# An antibody meets the nitrile hydratase beta subunit

An aspartate sits on a strand of nitrile hydratase subunit beta, a negative charge among aromatic and aliphatic neighbours. Here an antibody Fv modelled against that patch goes through a series of mutations, and each mutant is compared with the current lead, the best design so far. Every structure, and every verdict on whether binding rises, falls or holds, is computed rather than measured.

Target sequence: MPYNVIVSMRWQPGQILRVRPISRLGHSRTPGFIEGKIGRVVRDWGDFPDPEELARGNQSAPLVGVYLLEFDPSELWPQKGVRHEHRVLVDVFSPNLEPL

Starting antibody: VH: EVQLLESGGGLVQPGGSLRLSCAVSGIPLYLHIMNWVRQAPGKGLEWIGIIFGAGFTFYATWAKGRFTISRDNSKNTVYLQMNSLRAEDTAVYYCARNSQGGRIPFALDLWGQGTLVTVSS VL: DIQMTQSPSSVSASVGDRVTITCQSSPSIDVGYVSWYQQKPGKAPKLLIYERSKLQSGVPSRFSGSGSGTDFTLTISSLQPEDFATYYCGGADIYTMLLTFGGGTKVEIK

The predicted pose of the binder on its target:
């Protein structure tokens, strides 16, 4: 594109993404048990103010995408004893997601 | 058909607590963003907060610390926990669904019938 | 926080009249986050217009929305008996996640 366009990253339902490992200072919105794990996009919730910036009191928080991700329990807890019949759902903000 | 049905309203004393329920039928709740909105008698609408499909929440500034929104997707139900209630919390409380699709998280396209909470000594 | 100032607070009108209701936001808001609701006594609000000018499914085409920046308008082109109700605008500040409603406009039979 020859002009400056601010476009939110849009992932599609069914797409497989990795949750970024925790390496961002002050980030507390991603549950630790999904960091580094692979999940599937179930729903795109749309654009919302970055909750990390809101927690810092930034009244001009940038917009980020928010997605409902589904994780297989075996991906989250590969050791034995994890129930395999229940999918785990987590709302995840796009700065914490990356393509494989 | 999709229906939202609030329940749990009633008379409560100042300083008390109350939990409202919003039973959702006709759709799987985890695919939807839900809101609570209240309306004092003879007054306008006042947004309380929003809850995402897996439980992430935001609240109006005045509601933080006293009101908590939660959901139980296995029961297809959204809840509003209200603590430290005051007379000014007297209102009809509605649950409402965000419109689906796109970038429009704040149009409320489906509303329940409401449940009345009266805070009085 | 966004303030949504709605006017007039009430209007008396006859069937067939054109009715215009305005909302003024402070500060300016994106039109994609402007909505309009109808509420009849004892009933829940009903979404009429979303994204400033898009008509919700099942809503008669006599309802329309317009505006930009800080000024937004709901128009009923030919008032019908079932349109006597209170109308609210809604606006969202996407930078703070706050949804705000206007104070309401009661449309009454003249």
């Amino acid at each position: 594109m020859p002009y400056n366009v601010i476009v939110s990253m849009r992932w599609q339902p069914g797409q497989i993404l990795r949750v970024r490992p925790i390496s961002r200072l002050g980030h507390s919105r991603t549950p630790g048990f999904i960091e580094g794990k692979i999940g599937r996009v179930v729903r795109d919730w749309g654009d919302f103010p970055d909750p990390e910036e809101l927690a810092r009191g930034n009244q001009s928080a940038p917009l980020v995408g928010v997605y409902l991700l589904e994780f297989d329990p075996s991906e989250l807890w590969p050791q034995k004893g994890v129930r395999h019949e229940h999918r785990v759902l987590v709302d995840v903000f796009s700065p914490n997601l990356e393509p494989l | 058909e999709v229906q939202l049905l609030e329940s749990g309203g009633g008379l409560v004393q100042p300083g008390g607590s109350l939990r409202l329920s919003c039973a959702v039928s006709g759709i799987p709740l985890y695919l939807h963003i839900m809101n609570w909105v209240r309306q004092a008698p003879g007054k306008g609408l006042e947004w309380i907060g929003i809850i995402f499909g897996a439980g992430f929440t935001f609240y109006a500034t005045w509601a933080k610390g006293r009101f908590t929104i939660s959901r139980d997707n296995s029961k297809n139900t959204v809840y509003l926990q209200m603590n430290s209630l005051r007379a000014e919390d007297t209102a009809v409380y509605y649950c409402a669904r965000n419109s689906q699709g796109g970038r429009i998280p704040f149009a409320l396209d489906l509303w329940g019938q409401g449940t009345l909470v009266t805070v009085s000594s | 926080d966004i303030q949504m100032t709605q006017s007039p607070s009430s209007v008396s009108a006859s069937v067939g009249d054109r009715v215009t209701i305005t909302c003024q936001s402070s500060p300016s808001i994106d039109v994609g986050y402007v909505s309009w609701y109808q509420q009849k006594p004892g009933k829940a609000p009903k979404l009429l217009i979303y994204e400033r000018s898009k008509l919700q499914s099942g809503v008669p085409s006599r309802f329309s929305g317009s505006g930009s920046g800080t000024d937004f308008t709901l128009t009923i082109s030919s008032l019908q008996p079932e349109d006597f109700a209170t109308y609210y605008c809604g606006g969202a500040d996407i930078y703070t996640m706050l949804l705000t409603f206007g104070g309401g406009t009661k449309v009454e039979i003249k």

Antibody residues carry the prefix VH or VL, and residues without one belong to the target. Numbering runs sequentially along each chain and follows no antibody convention.

At the start, the aspartate, Asp91, takes hydrogen bonds from the backbone of VH Ala54, VH Gly55 and VH Phe56 in the CDR-H2 loop. Nearby, VH Phe52 rests against Trp45, Phe48 and Val66. CDR-H3 reaches Asp47 and Phe48, while CDR-L3 touches Phe48, Pro49, Ser60 and Leu63.

## Asp91 and its aromatic neighbours

Is VH Gly55Asp/VL Ile94Tyr predicted to be a help, a hindrance or neither? A hindrance. VL Tyr94 touches Leu63 as the isoleucine did, but VH Asp55 loses the glycine's backbone hydrogen bond to Asp91, and VH Ala54 slips off Leu89 and Val90. Repulsion between the aspartates is a plausible cause, though the mutations are not tested separately.

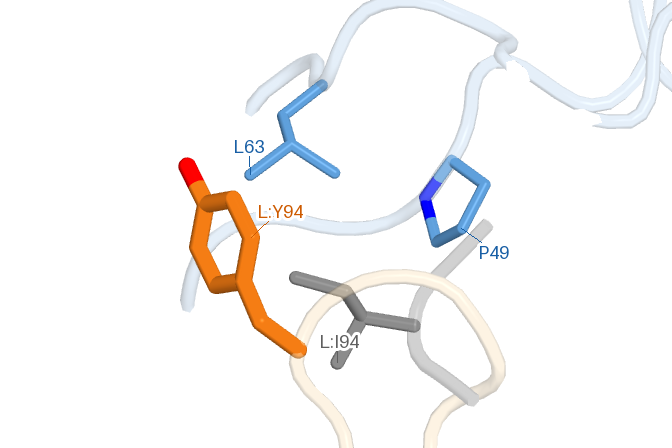
VL Ile94Tyr beside Pro49 and Leu63, with the old side chain gray, the new one orange and target residues blue. Here and below, any dashes link polar atoms that lie close in one sampled model; the description keeps to bonds found in a majority of the models.

Does VH Gln100Tyr/Pro105Met tighten or loosen the modelled complex? Neither, so the lead stays. Where the glutamine only grazed Arg43, VH Tyr100 lies along Arg43, Asp44 and Trp45 and hydrogen-bonds to the Asp44 backbone. VH Met105, however, gives up the proline's contact with Phe48. The gain and loss may cancel.

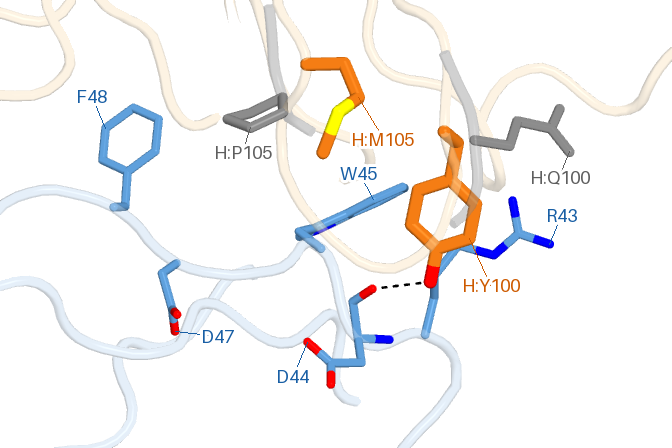
VH Gln100Tyr/Pro105Met with Arg43, Asp44, Trp45 and Phe48.

After VH Phe52Ile/VL Ile94Asp, is the antibody expected to attach better? No, far less well. The old side chains touched the Trp45 patch and Leu63, respectively, but this mutant cannot be placed reliably, so its contacts are unknown. A short, branched isoleucine may fill the ring's space poorly, and aspartate is an unlikely partner for leucine.

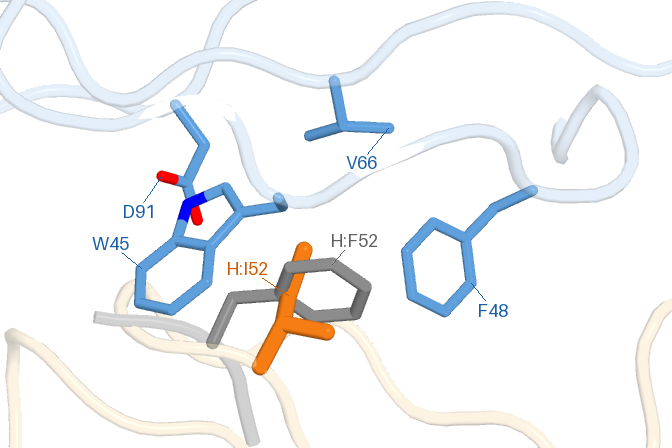
VH Phe52Ile among Trp45, Phe48, Val66 and Asp91.

Does VH Gly101Asn/VL Tyr95Trp outperform the current lead in predicted binding? No, it underperforms. The tryptophan keeps the tyrosine's contact with Ser60 and adds Asn4 and Ala61, while VH position 101 makes no lasting contact in either form. Elsewhere, VH Phe58 loses Leu54. A larger ring touching more surface does not guarantee a better design.

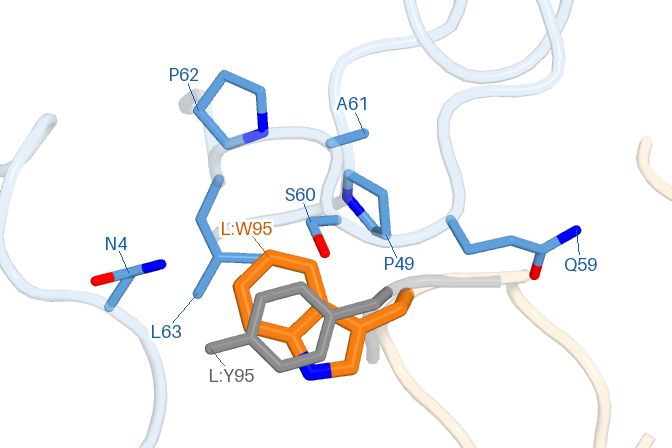
VL Tyr95Trp near Asn4, Ser60 and Ala61.

## The CDR-H2 turn and its flanks

What is the computed verdict on VH Gly53Ala: help, hindrance or neither? A hindrance. The glycine barely brushed Trp45, Leu68 and Asp91. Alanine settles against Leu68 and makes its own backbone hydrogen bond to Asp91, but VH Gly55 and VH Phe56 lose theirs. One added methyl group seems enough to reshape the turn around the carboxylate.

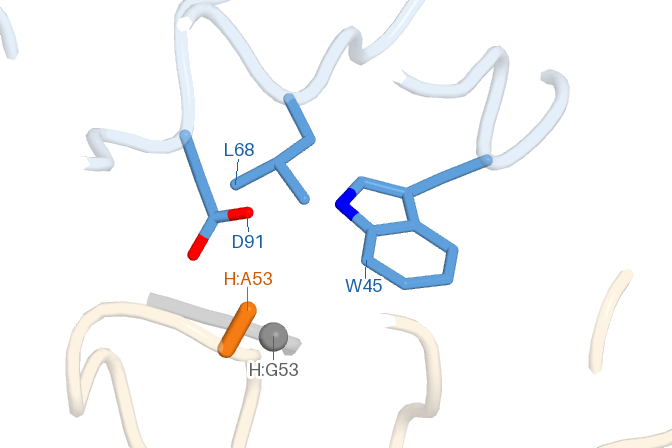
VH Gly53Ala with Trp45, Leu68 and Asp91.

In the model, does VH Gly53Tyr/VL Ile94Leu tighten or loosen the complex? It loosens it greatly, leaving no trustworthy arrangement to inspect. Leucine is a conservative replacement beside Leu63, so suspicion falls on the tyrosine, which brings a whole ring to a position where even alanine is unfavorable.

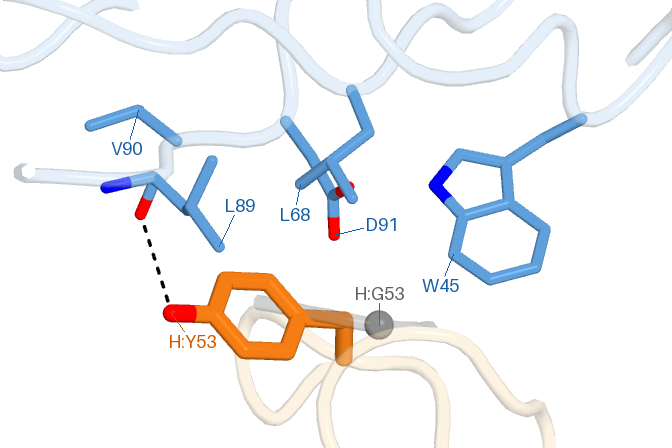
VH Gly53Tyr with Trp45, Leu68, Leu89, Val90 and Asp91.

Is attachment predicted to improve with VH Ile50Glu/VL Tyr95Ser? No, it becomes much poorer, and no dependable complex emerges. In the lead, VH Ile50 sits at the edge of Phe48 and VL Tyr95 touches Ser60. Burying a glutamate near that phenylalanine could be costly, but this pair alone cannot assign the blame.

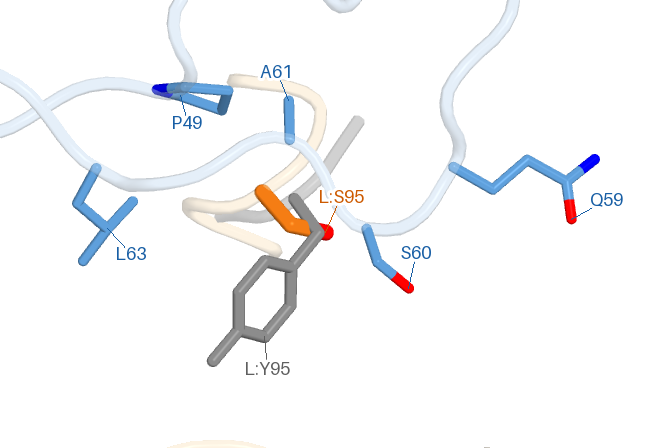
VL Tyr95Ser, laid onto the earlier design's pose, near Gln59, Ser60 and Ala61.

## The charged rim

Does VH Arg103Asp beat the current lead in computed binding? No, it falls short. The arginine formed a salt bridge with Asp47 despite lying near the positive Arg10. Aspartate pairs with Arg43 instead, while VH Phe106 loses Phe48 and VH Ala54 stops packing against Asp91. The new salt bridge apparently does not repay those losses.

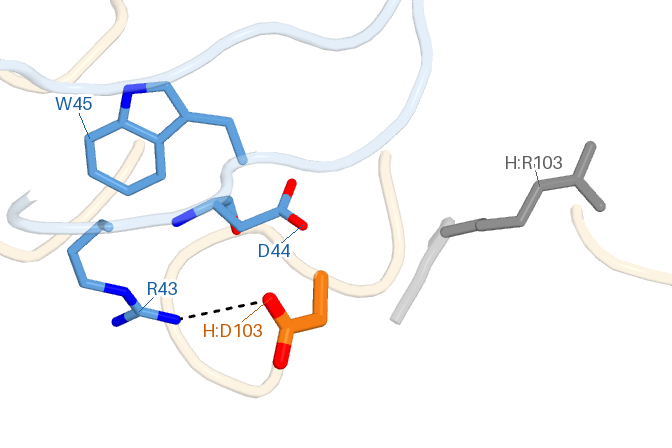
VH Arg103Asp near Arg43, Asp44 and Trp45, with the old binder laid onto the new pose.

Should we expect VH Leu31Phe/Arg103Ile to help binding, hinder it or do neither? It is predicted to hinder. VH Phe31 keeps the backbone hydrogen bond to Arg43 and adds packing there. VH Ile103 removes the like-charge pairing with Arg10, but also the Asp47 salt bridge, and finds no stable partner. Both replacements of this arginine sacrifice that bridge, which suggests it is worth keeping.

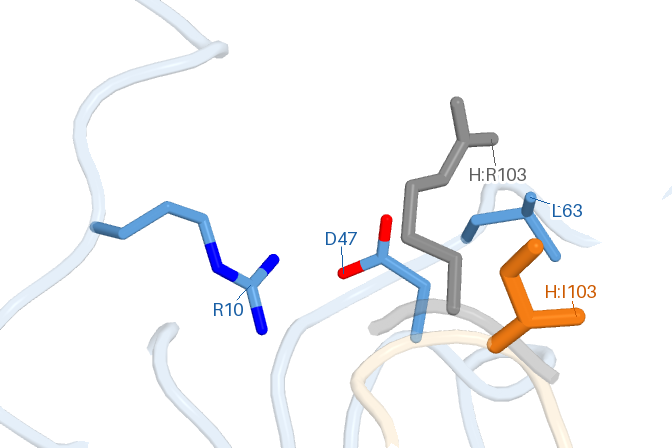
VH Arg103Ile with Arg10, Asp47 and Leu63.

## The surface around Phe48

Does VH Phe52Met make the modelled complex tighter or looser? Tighter, and this mutant becomes the lead. Methionine touches Trp45, Phe48, Val66 and Asp91, just as phenylalanine did. The gains are around it: VH Ile50 now meets Phe48, VH Phe58 reaches Phe93 and VL Met97 reaches Leu63. A flexible, unbranched side chain may let its neighbours settle closer while keeping a reach that isoleucine lacks.

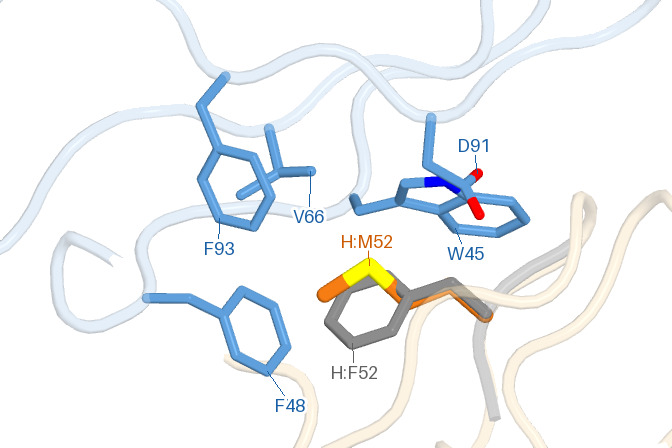
VH Phe52Met among Trp45, Phe48, Val66, Asp91 and Phe93.

With VH Ile33Leu/Ala54Leu, does the antibody attach better in the prediction? No, far less well, with no credible placement on the target. In the lead, VH Ile33 touches Trp45 and Phe48, and VH Ala54 fits against Leu89, Val90 and Asp91. Leucine may be too bulky beside that strand, although either mutation could contribute.

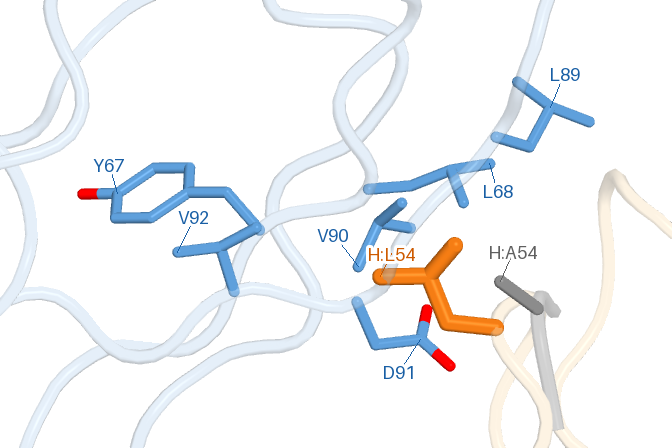
VH Ala54Leu, laid onto the earlier design's pose, beside Leu68, Leu89, Val90 and Asp91.

Is VH Ile33Leu/Phe56Ser predicted to outperform the current lead? No, it underperforms. VH Leu33 keeps Trp45 but loses Phe48. VH Ser56 retains the backbone hydrogen bond to Asp91 and adds another through its side chain, but gives up the ring's packing against Pro51 and Phe93. The extra polar contact seems a poor trade for the hydrophobic contact lost at both positions.

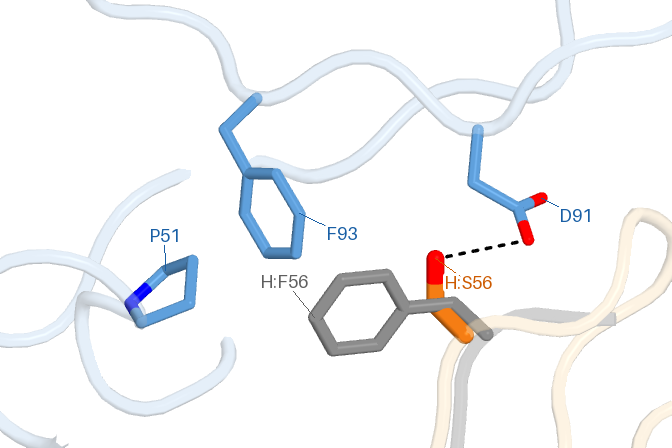
VH Phe56Ser with Pro51, Asp91 and Phe93.

Is VH Phe58Tyr/VL Met97Gln a help, a hindrance or neither for modelled binding? A help, and both mutations are carried forward. The tyrosine preserves the ring's contacts with Phe48, Pro49, Leu54 and Phe93 and adds a hydrogen bond to the Pro49 backbone. VL Gln97 keeps Phe48 and Leu63 but lets go of Pro49. The new hydrogen bond is an attractive explanation, though no mutant isolates it.

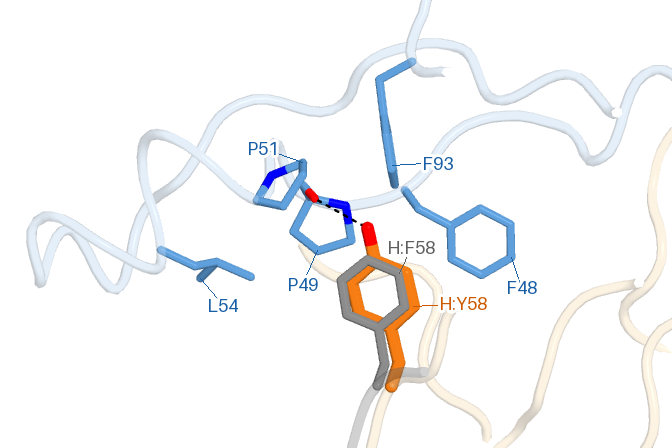
VH Phe58Tyr with Phe48, Pro49, Leu54 and Phe93.

## Loop tips and interface edges

Does VH Ala54Gly/VL Tyr95Ser tighten or loosen the computed complex? It tightens it, and both mutations join the lead. VH Gly54 sheds the alanine's packing but keeps its backbone hydrogen bond to Asp91. VL Ser95 replaces a tyrosine that by now only skimmed the target, and hydrogen-bonds to the Gln59 backbone. VH Arg103 also gains a backbone-to-backbone hydrogen bond with Asp47.

Either mutation could drive the gain. Since the serine is acceptable here, VH Ile50Glu looks the likelier culprit in their earlier pairing.

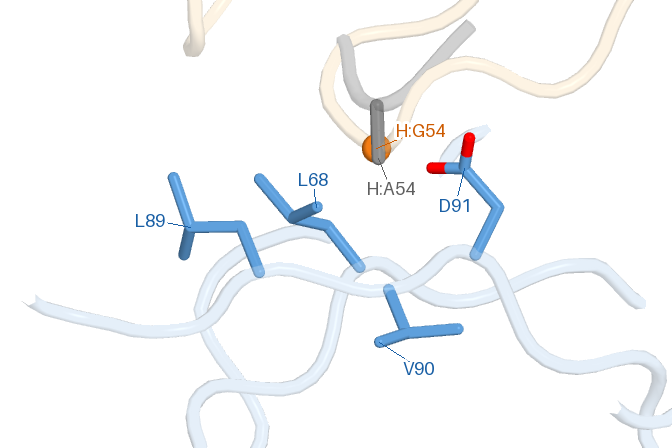
VH Ala54Gly beside Leu68, Leu89, Val90 and Asp91.

After VL Ile29Val/Ile94Gly, is the antibody expected to attach better? No, about as before, and the lead is unchanged. VL position 29 stays out of steady contact, while VL Gly94 gives up most of the isoleucine's contact with Leu63. VL Gln97 gains packing against Phe48 as VL Leu98 loses Phe48 and Pro49. The side chain at VL position 94 appears to contribute little.

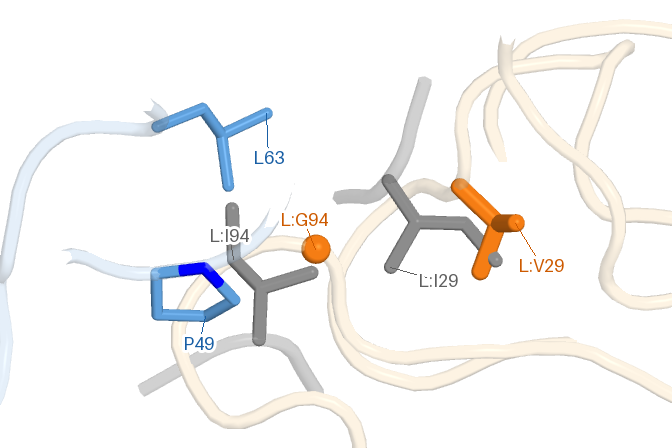
VL Ile29Val/Ile94Gly with Pro49 and Leu63.

Does VH Ile104Pro surpass the current lead in predicted binding? No, it is on par and is not kept. Proline touches Phe48, where isoleucine had no consistent contact, but neighbouring VH Arg103 loses its backbone hydrogen bond with Asp47. One change may offset the other.

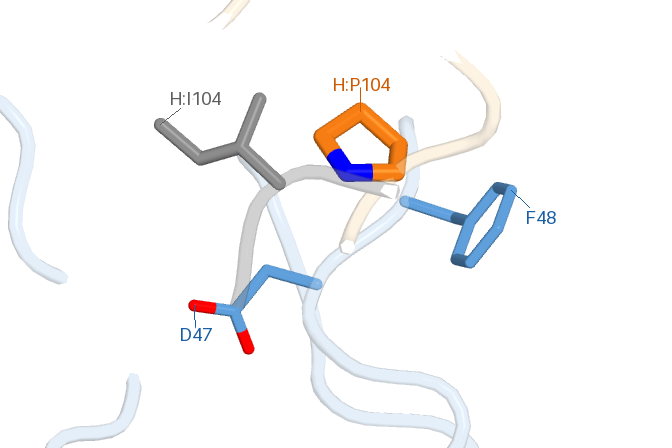
VH Ile104Pro beside Asp47 and Phe48.

What does the model make of VH Gly54Arg/Gly55Asp: help, hindrance or neither? A severe hindrance, with no convincing bound structure. Both glycines offered backbone hydrogen bonds to Asp91. Arginine probably crowds the turn while aspartate brings a like charge toward the carboxylate, echoing the earlier mutants containing VH Ala54Leu and VH Gly55Asp.

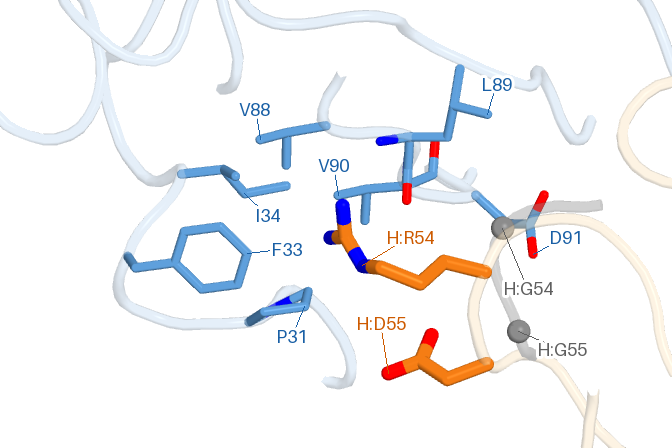
VH Gly54Arg/Gly55Asp, laid onto the earlier design's pose, near the target's Pro31, Phe33, Leu89 and Asp91.

Does VH His32Tyr tighten or loosen the predicted complex? Neither, and the lead stands. Both rings only graze Trp45. Farther away, VL Gln97 takes over Phe48 and Pro49 from VL Leu98, and VH Arg103 loses its backbone hydrogen bond with Asp47. The local contacts do not explain those shifts.

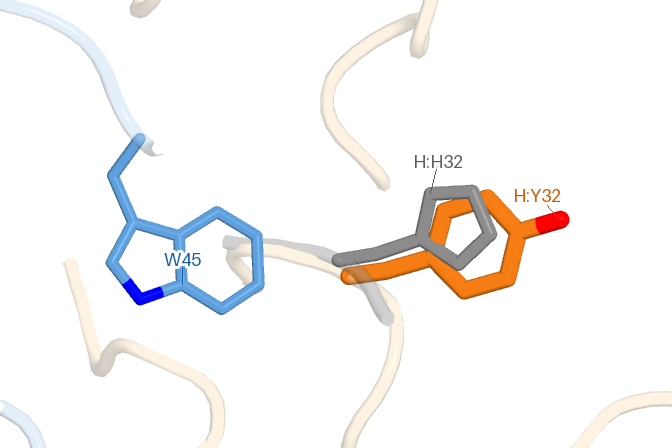
VH His32Tyr beside Trp45.

## The assembled interface

The best design carries VH Phe52Met/Ala54Gly/Phe58Tyr and VL Tyr95Ser/Met97Gln. It is predicted to bind far better than the starting antibody, and its interface is modelled with confidence.

Final antibody: VH: EVQLLESGGGLVQPGGSLRLSCAVSGIPLYLHIMNWVRQAPGKGLEWIGIIMGGGFTYYATWAKGRFTISRDNSKNTVYLQMNSLRAEDTAVYYCARNSQGGRIPFALDLWGQGTLVTVSS VL: DIQMTQSPSSVSASVGDRVTITCQSSPSIDVGYVSWYQQKPGKAPKLLIYERSKLQSGVPSRFSGSGSGTDFTLTISSLQPEDFATYYCGGADISTQLLTFGGGTKVEIK

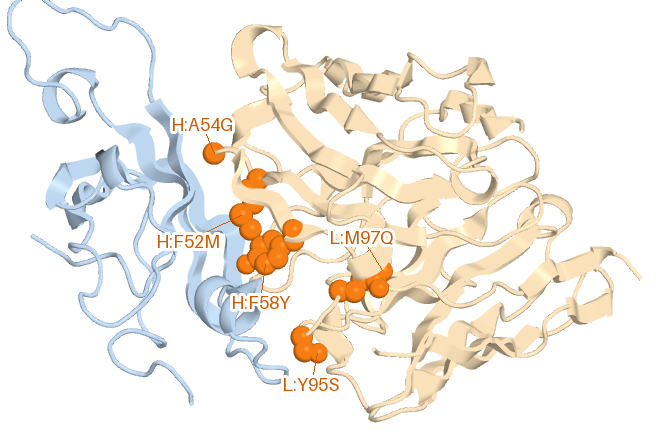
The whole final complex, with the target pale blue, the antibody pale orange and side chains that differ from the start as orange spheres.

The predictions favor a binder that cups Asp91 with backbone hydrogen bonds from a compact turn. Glycine suits VH positions 53 to 55, and every mutant that adds bulk or charge there fares worse.

Around that turn, they favor hydrophobic cover. A flexible methionine at VH position 52 spans Trp45, Phe48 and Val66. An aromatic ring at VH position 56 covers Pro51 and Phe93, and a tyrosine at VH position 58 combines ring packing with a hydrogen bond to the Pro49 backbone. VH Ile33, VH Ile50, VH Pro105, VH Phe106 and VL Leu98 gather around Phe48.

At the rim, the favored design keeps VH Arg103 paired with Asp47 and places a small, polar VL Ser95 by the Gln59 backbone. VH positions 32 and 104 and VL positions 29 and 94 look more forgiving. The predictions argue against crowding the Asp91 turn, placing acidic side chains beside Asp91 or the hydrophobic patch, and buying a new contact at the expense of established ring packing or the Asp47 salt bridge.